The starting design was a 67-residue helical minibinder set against a bacterial 8-oxo-dGTP diphosphatase, lying across one of the enzyme's helices and the strands beside it. Nothing here was measured: every structure and every effect on binding came from computation.

The target sequence: MIHVSAAIIKKETGEILICQRGAGGVCEYLWEFPGGKLEPGETSEECLLRECREELGIEIMVQELFAQTTYAYPEITIAFSFFRAKLIQGEPKAEVHESIKWVLPVELKFYEFCPADVAVVERLLVNQ

The starting binder: DEEAEFKAKFPDIVESISLEEAERNVGIAQRLLARAIERGDEKAERDVRRFLETVKMFARIAARKEQ

Folding the sequences together gives this model.
């Protein structure tokens, strides 16, 4: 089973960080919460801190697990864990993403998300 | 003072953070530091030591709020 961890990162303004996938591959130009695949021996929280530092150049404080989803493929299952988090330091950079934005929770409805993120977005919109 | 500047920088986090959350992040940072040292990853080690100092300050502040 492949484990993926993602973060719903909120900054002091209450805005949430969302990232747009680039050209090519799955979910081309769709929006997602930042994160990545766990490395061997890594916890979900450790993965988030590493991925945010590596992909975005930011430091976050991990909070509670918000949601979990799974996608079952014929040969493999992908488990997604979404955590709430707070921005501590840094300005996120779109070094691997097509675009990144800080948006208020109510604004999430204006973006088209990857399928794995849709249920998370719907839950965030209900809990404004 | 150093704590007052920290509180001014992170007013939302300082107001809302629980001791449990802060201590959890201290533990995460400690595990990441141990991995960086084991792997000989000097850049990760420097970055994680800085992060650990930050979350330890959050824990100190949270502990005082809960007294």
């Amino acid at each position: 089973m492949i484990h993926v961890s993602a973060a719903i990162i909120k900054k002091e303004t209450g805005e949430i960080l969302i990232c747009q996938r680039g050209a090519g591959g799955v979910c081309e130009y769709l929006w997602e919460f930042p994160g990545g695949k766990l490395e061997p021996g890594e916890t979900s929280e450790e993965c988030l801190l590493r991925e945010c530092r590596e992909e975005l150049g930011i430091e976050i404080m991990v909070q509670e697990l918000f949601a979990q989803t799974t996608y079952a493929y014929p040969e493999i299952t992908i488990a997604f864990s979404f955590f709430r988090a707070k921005l501590i330091q840094g300005e996120p950079k779109a070094e691997v993403h097509e675009s990144i934005k800080w948006v208020l929770p109510v604004e999430l409805k204006f973006y088209e998300f990857c399928p794995a993120d849709v249920a998370v977005v719907e839950r965030l919109l209900v809990n404004q | 003072d150093e704590e007052a500047e920290f509180k001014a920088k992170f007013p939302d986090i300082v107001e809302s953070i629980s001791l449990e959350e802060a201590e959890r992040n201290v533990g995460i940072a400690q595990r990441l530091l141990a991995r960086a040292i084991e792997r000989g990853d000097e850049k990760a080690e420097r970055d994680v030591r800085r992060f650990l100092e930050t979350v330890k300050m959050f824990a100190r502040i949270a502990a005082r709020k809960e007294q």

The binder's third helix rested I28 and L32 on the target's E46 and L49, while its N25 hydrogen-bonded to the backbone of target V62. Binder R31 and R39 formed salt bridges with target E46 and E39. From the fourth helix, F51, T54 and F58 covered a hydrophobic patch made of target L49, I60, M61 and I88. Nearer the binder's N-terminus, I13 and I17 leaned on target M61, and D12 paired with target K86.

Round one tried E21Q in the binder's third helix, and the predicted grip neither tightened nor loosened. The glutamate had sat near the target's E64, a like charge. Glutamine removed that charge but only grazed target Q63 and E64, so the repulsion probably cost little. The starting design stayed.

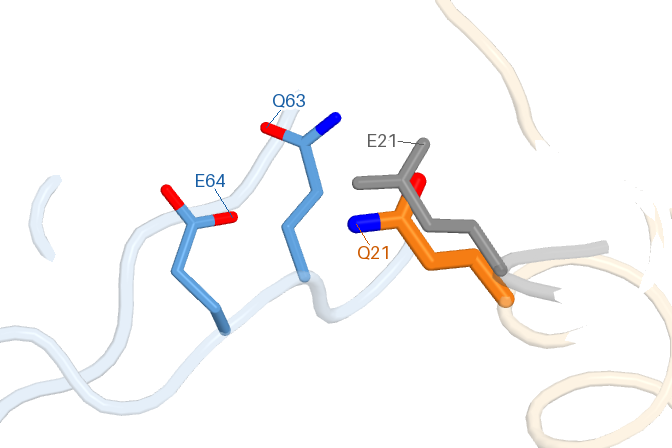
E21Q beside target Q63 and E64, with the old side chain gray, the new one orange and the target's residues blue. Throughout, dashed lines are the polar contacts of just the one model drawn; some don't hold up in repeat predictions, and the text doesn't count them.

Round two made I28L, further along that helix, and the computed verdict was inconsequential. Leucine kept target E45 and L49 and traded E46 for V62. The two side chains are equal in size and similarly hydrophobic, and the site seemed to accept either. Isoleucine was retained.

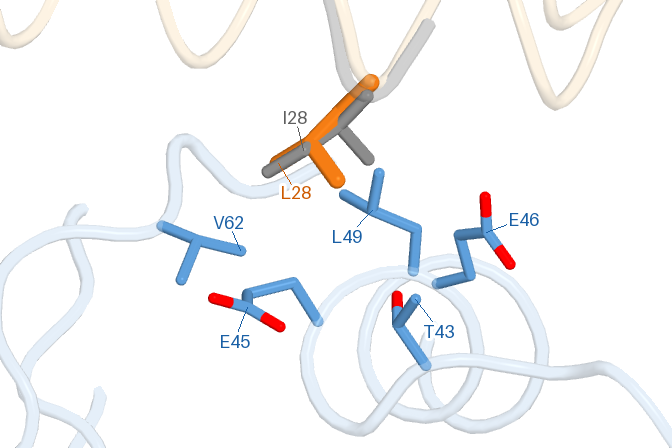
I28L among target T43, E45, E46, L49 and V62.

In round three, the I17V variant gained predicted affinity and became the best design so far. This residue, in the loop before the third helix, touched target M61 with or without its extra carbon. What changed was the neighborhood: binder I13 moved from target M61 to I88, and binder S16 formed hydrogen bonds with target K86, while binder P11 and D12 gave up contacts with target E12. The smaller side chain may have let this segment settle differently.

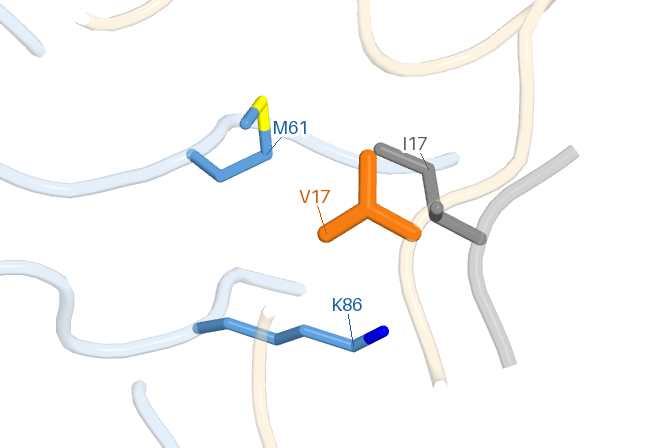
I17V with target M61 and K86.

Round four added T54K, in the fourth helix, which boosted modelled binding and was carried forward. Threonine had by then only brushed target I88, whereas lysine reached target E59 and formed a salt bridge. A long, positive side chain suits an acidic neighbor, and that pairing probably explains the gain. Contacts at target K86 also shuffled, with binder D12 and I13 replacing S16 and E21.

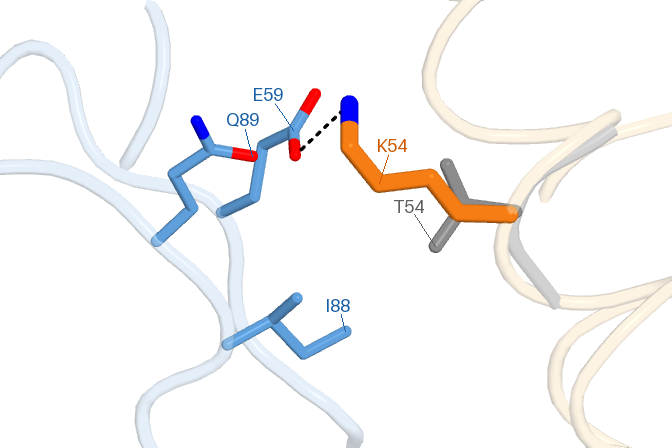
T54K near target E59, I88 and Q89.

With R64K in round five, the predicted grip stayed as it was. Neither side chain at this fourth-helix position made lasting contact with the target, and the charge was conserved, so there was little to change. The mutation was dropped.

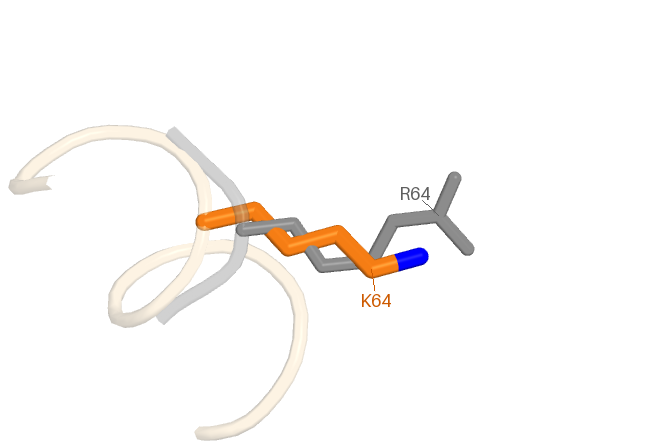
R64K on the binder, with no target residue close enough to draw.

Round six returned to E21Q, now alongside V17 and K54, and the computed verdict was detrimental. In this background the glutamate had been hydrogen-bonding to target Q63. Glutamine still lay against Q63 but bonded to target E64 instead, and binder R35 lost a salt bridge with target E39. Those losses may have outweighed the relief from like charges. E21 stayed.

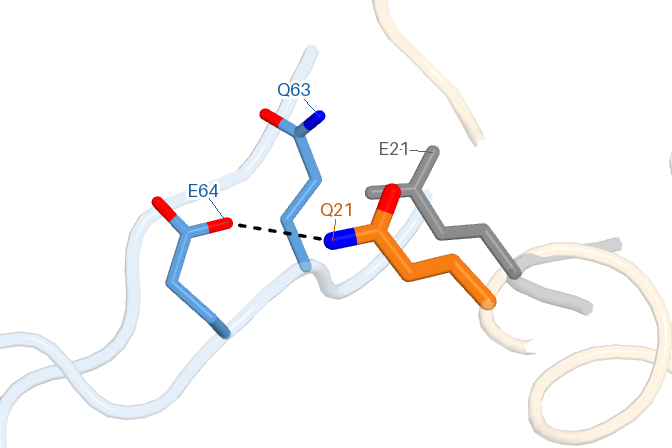
E21Q next to target Q63 and E64.

Round seven combined K9E, P11K and F51L, and the variant gained predicted affinity, becoming the best design so far. Position 9, in the first helix, only skimmed target Q89 before and after, and position 11, in the second, had no stable contact either way. In the fourth helix, phenylalanine had touched target L49, E59 and I88, while leucine kept only E59. With contacts lost and none added, the interface did not explain the gain, and no single mutation could be credited.

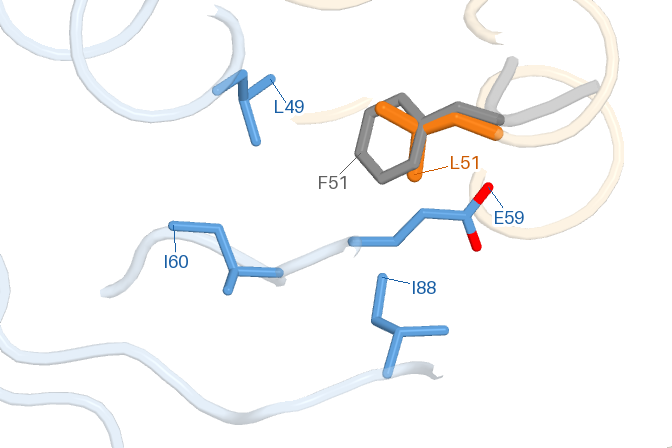
F51L with target L49, E59, I60 and I88.

In round eight, E9Q, I13R and R24Y together sharply reduced predicted binding, and were discarded. The variant could not be placed on the target with confidence. Beforehand, binder E9 had been marginal and R24, in the third helix, had made no regular contact, but I13 had rested on target I88. Putting a charge against that hydrophobic surface is a plausible cause, though it was never tested alone.

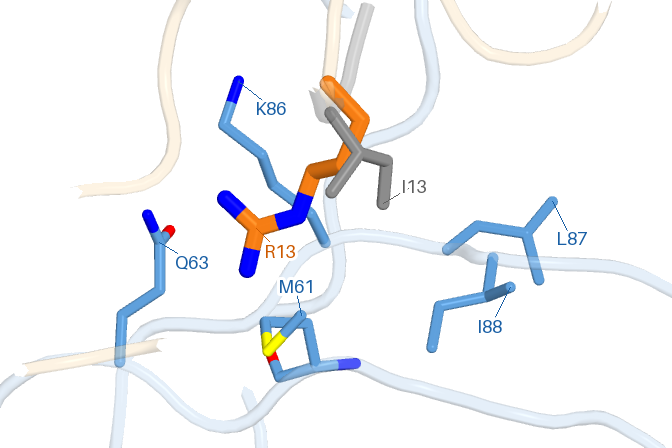
I13R laid onto the earlier design's pose, with target M61, Q63, K86, L87 and I88.

Round nine tried V55M, in the fourth helix, and the modelled grip was essentially unchanged. Valine had scarcely reached target M61 and I88, and the longer methionine lay against both. Covering more of the patch evidently did not guarantee a benefit, so valine remained.

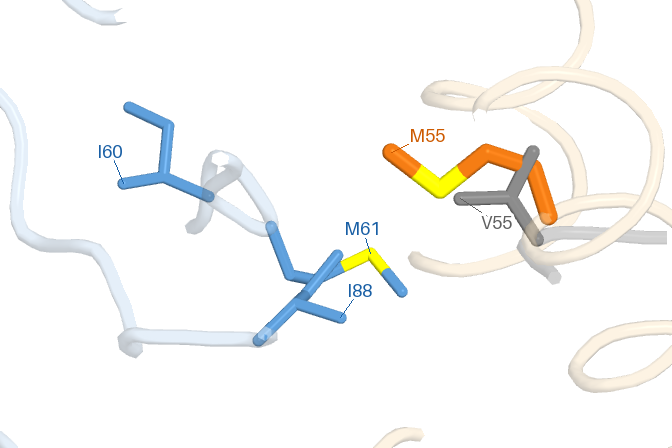
V55M facing target I60, M61 and I88.

Round ten brought together I28L, V48N and V55M, and the predicted effect was negligible. Binder L28 again exchanged target E46 for V62, and M55 again reached target M61 and I88. In the fourth helix, N48 hydrogen-bonded to target R53, which valine had hardly touched, while binder K54 lost its packing against target E59. None of the three was kept.

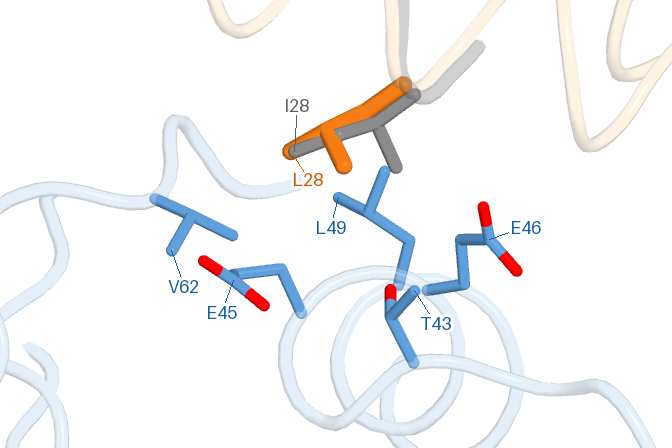
I28L surrounded by target T43, E45, E46, L49 and V62.

Round eleven put E21Q into the current background, and the variant kept its predicted affinity. Glutamine once more bonded to target E64, but this time the glutamate had no hydrogen bond with target Q63 to surrender, which may account for the difference from round six. Having helped in none of three backgrounds, the mutation was left out.

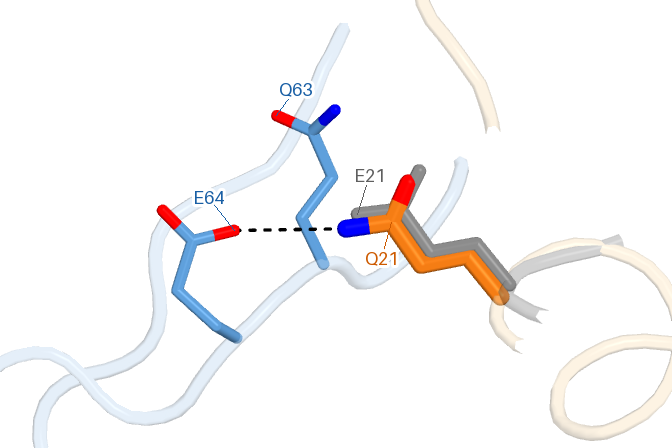
E21Q alongside target Q63 and E64.

In round twelve, I28L alone did not appreciably alter modelled binding. Leucine made its familiar trade of target E46 for V62 while holding E45 and L49, again suggesting that the exact branching mattered little. The best design so far stood.

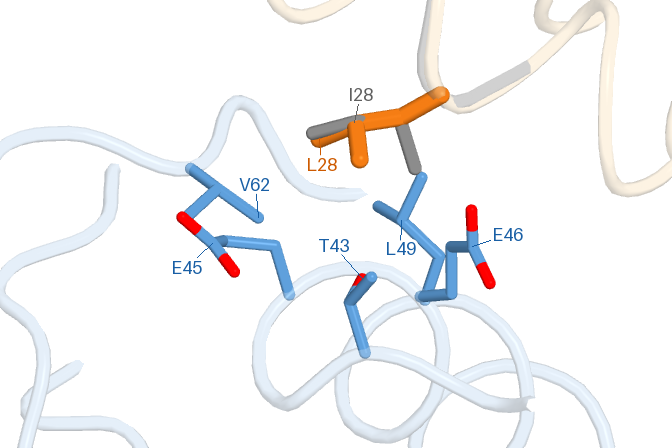
I28L against target T43, E45, E46, L49 and V62.

Round thirteen made E21W, A22L and R39K, all in the third helix, and the predicted grip loosened greatly. Yet tryptophan lay on target Q63 and E64, leucine pressed on target M61 where alanine had barely reached, and lysine preserved the salt bridge with target E39. Elsewhere, binder F10 slipped off target Q89 and K54 packed less against target E59, but similar losses had been tolerated before. Crowding by two bulky neighbors is possible, though the contacts did not explain so large a drop. The set was rejected.

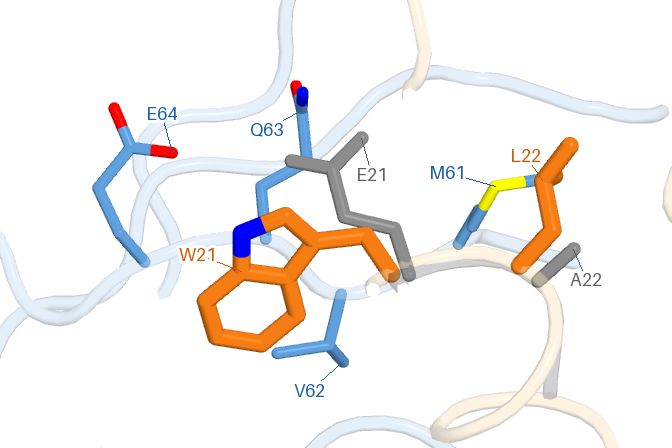
E21W and A22L over target M61, V62, Q63 and E64.

Round fourteen tested L51I, and the computed verdict was neutral. Both isomers touched target E59. Binder D47 gained a salt bridge with target R53, while K54 lost packing against target E59. Either aliphatic side chain seemed adequate, and leucine stayed.

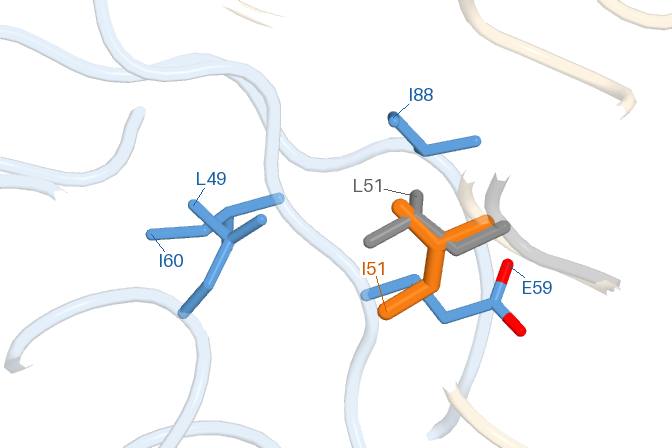
L51I near target L49, E59, I60 and I88.

In round fifteen, the variant carrying L32N, R39F and A44I lost a great deal of predicted affinity and was set aside. No reliable binding arrangement emerged. Binder L32 had covered target E46 and L49, R39 had paired with target E39, and A44, in the fourth helix, had just grazed target R53. A polar group at a hydrophobic contact and the removal of a salt bridge could each have hurt, but their shares could not be separated.

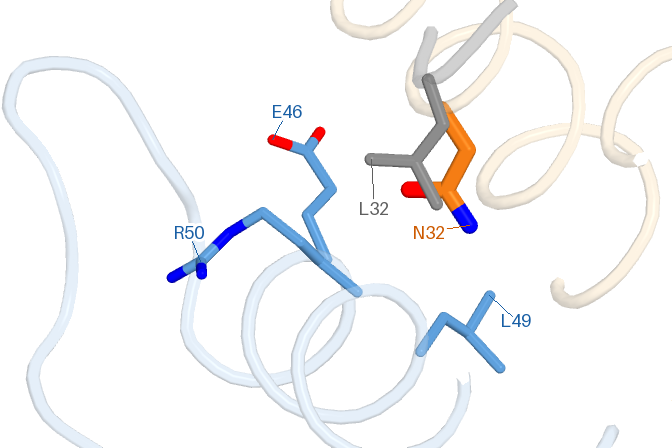
L32N placed on the earlier design's pose, with target E46, L49 and R50.

Round sixteen introduced A22E, D47N and R50H, which severely reduced modelled binding and were not kept. The variant's position on the target was again uncertain. Binder A22 had been close to target M61, while in the fourth helix D47 had lain against target R53 and the binder's R50 had brushed target E59. The mutations put a charge beside a hydrophobic residue and weakened two complementary charge pairings, any of which might have contributed.

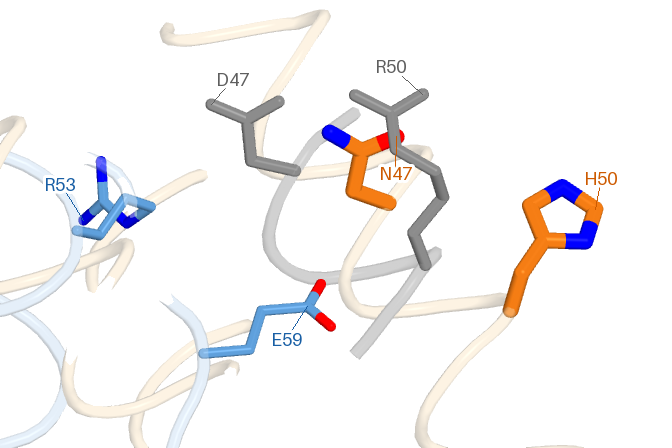
Binder R50H and D47N overlaid on the earlier design's pose, with target R53 and E59.

The overall best was therefore the design from round seven, carrying K9E, P11K, I17V, F51L and T54K. It was predicted to bind far better than the start, with a confidently modelled interface.

Its sequence: DEEAEFKAEFKDIVESVSLEEAERNVGIAQRLLARAIERGDEKAERDVRRLLEKVKMFARIAARKEQ

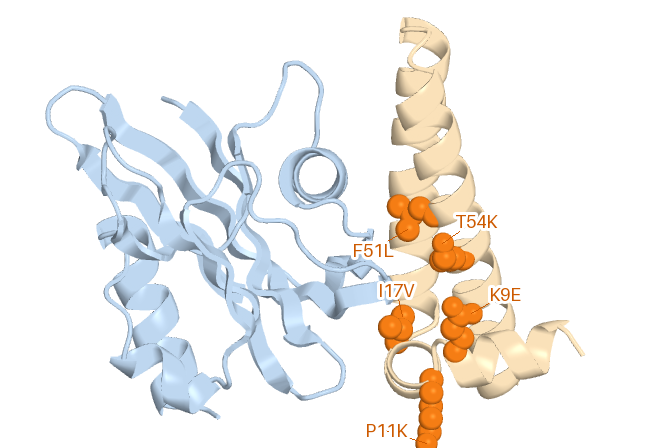
The final complex, with the target pale blue, the binder pale orange and the side chains that differ from the start as orange spheres.

For this target, the predictions favor hydrophobic cover in two places: binder F10, I13, V17 and F58 over target M61 and I88, and binder L32, with isoleucine or leucine at 28, over target L49. Valine was preferred to isoleucine at 17, and a medium aliphatic residue sufficed at 51. Around these, the favored design set positive side chains against the target's acids, with binder R31 at E46, R39 at E39 and K54 at E59. Binder D12 and S16 met target K86, D47 lay against target R53, and N25 bonded to the backbone of target V62. Of these polar partners, only K54 was supported by a mutation of its own.

The predictions give no reason to replace binder E21 with glutamine, or to add contacts for their own sake. They caution against charged or polar residues at 13 and 32, bulk at 21 and 22, an acid at 22, and removing the charges at 39, 47 and 50, though each of those warnings comes from mutations made in combination.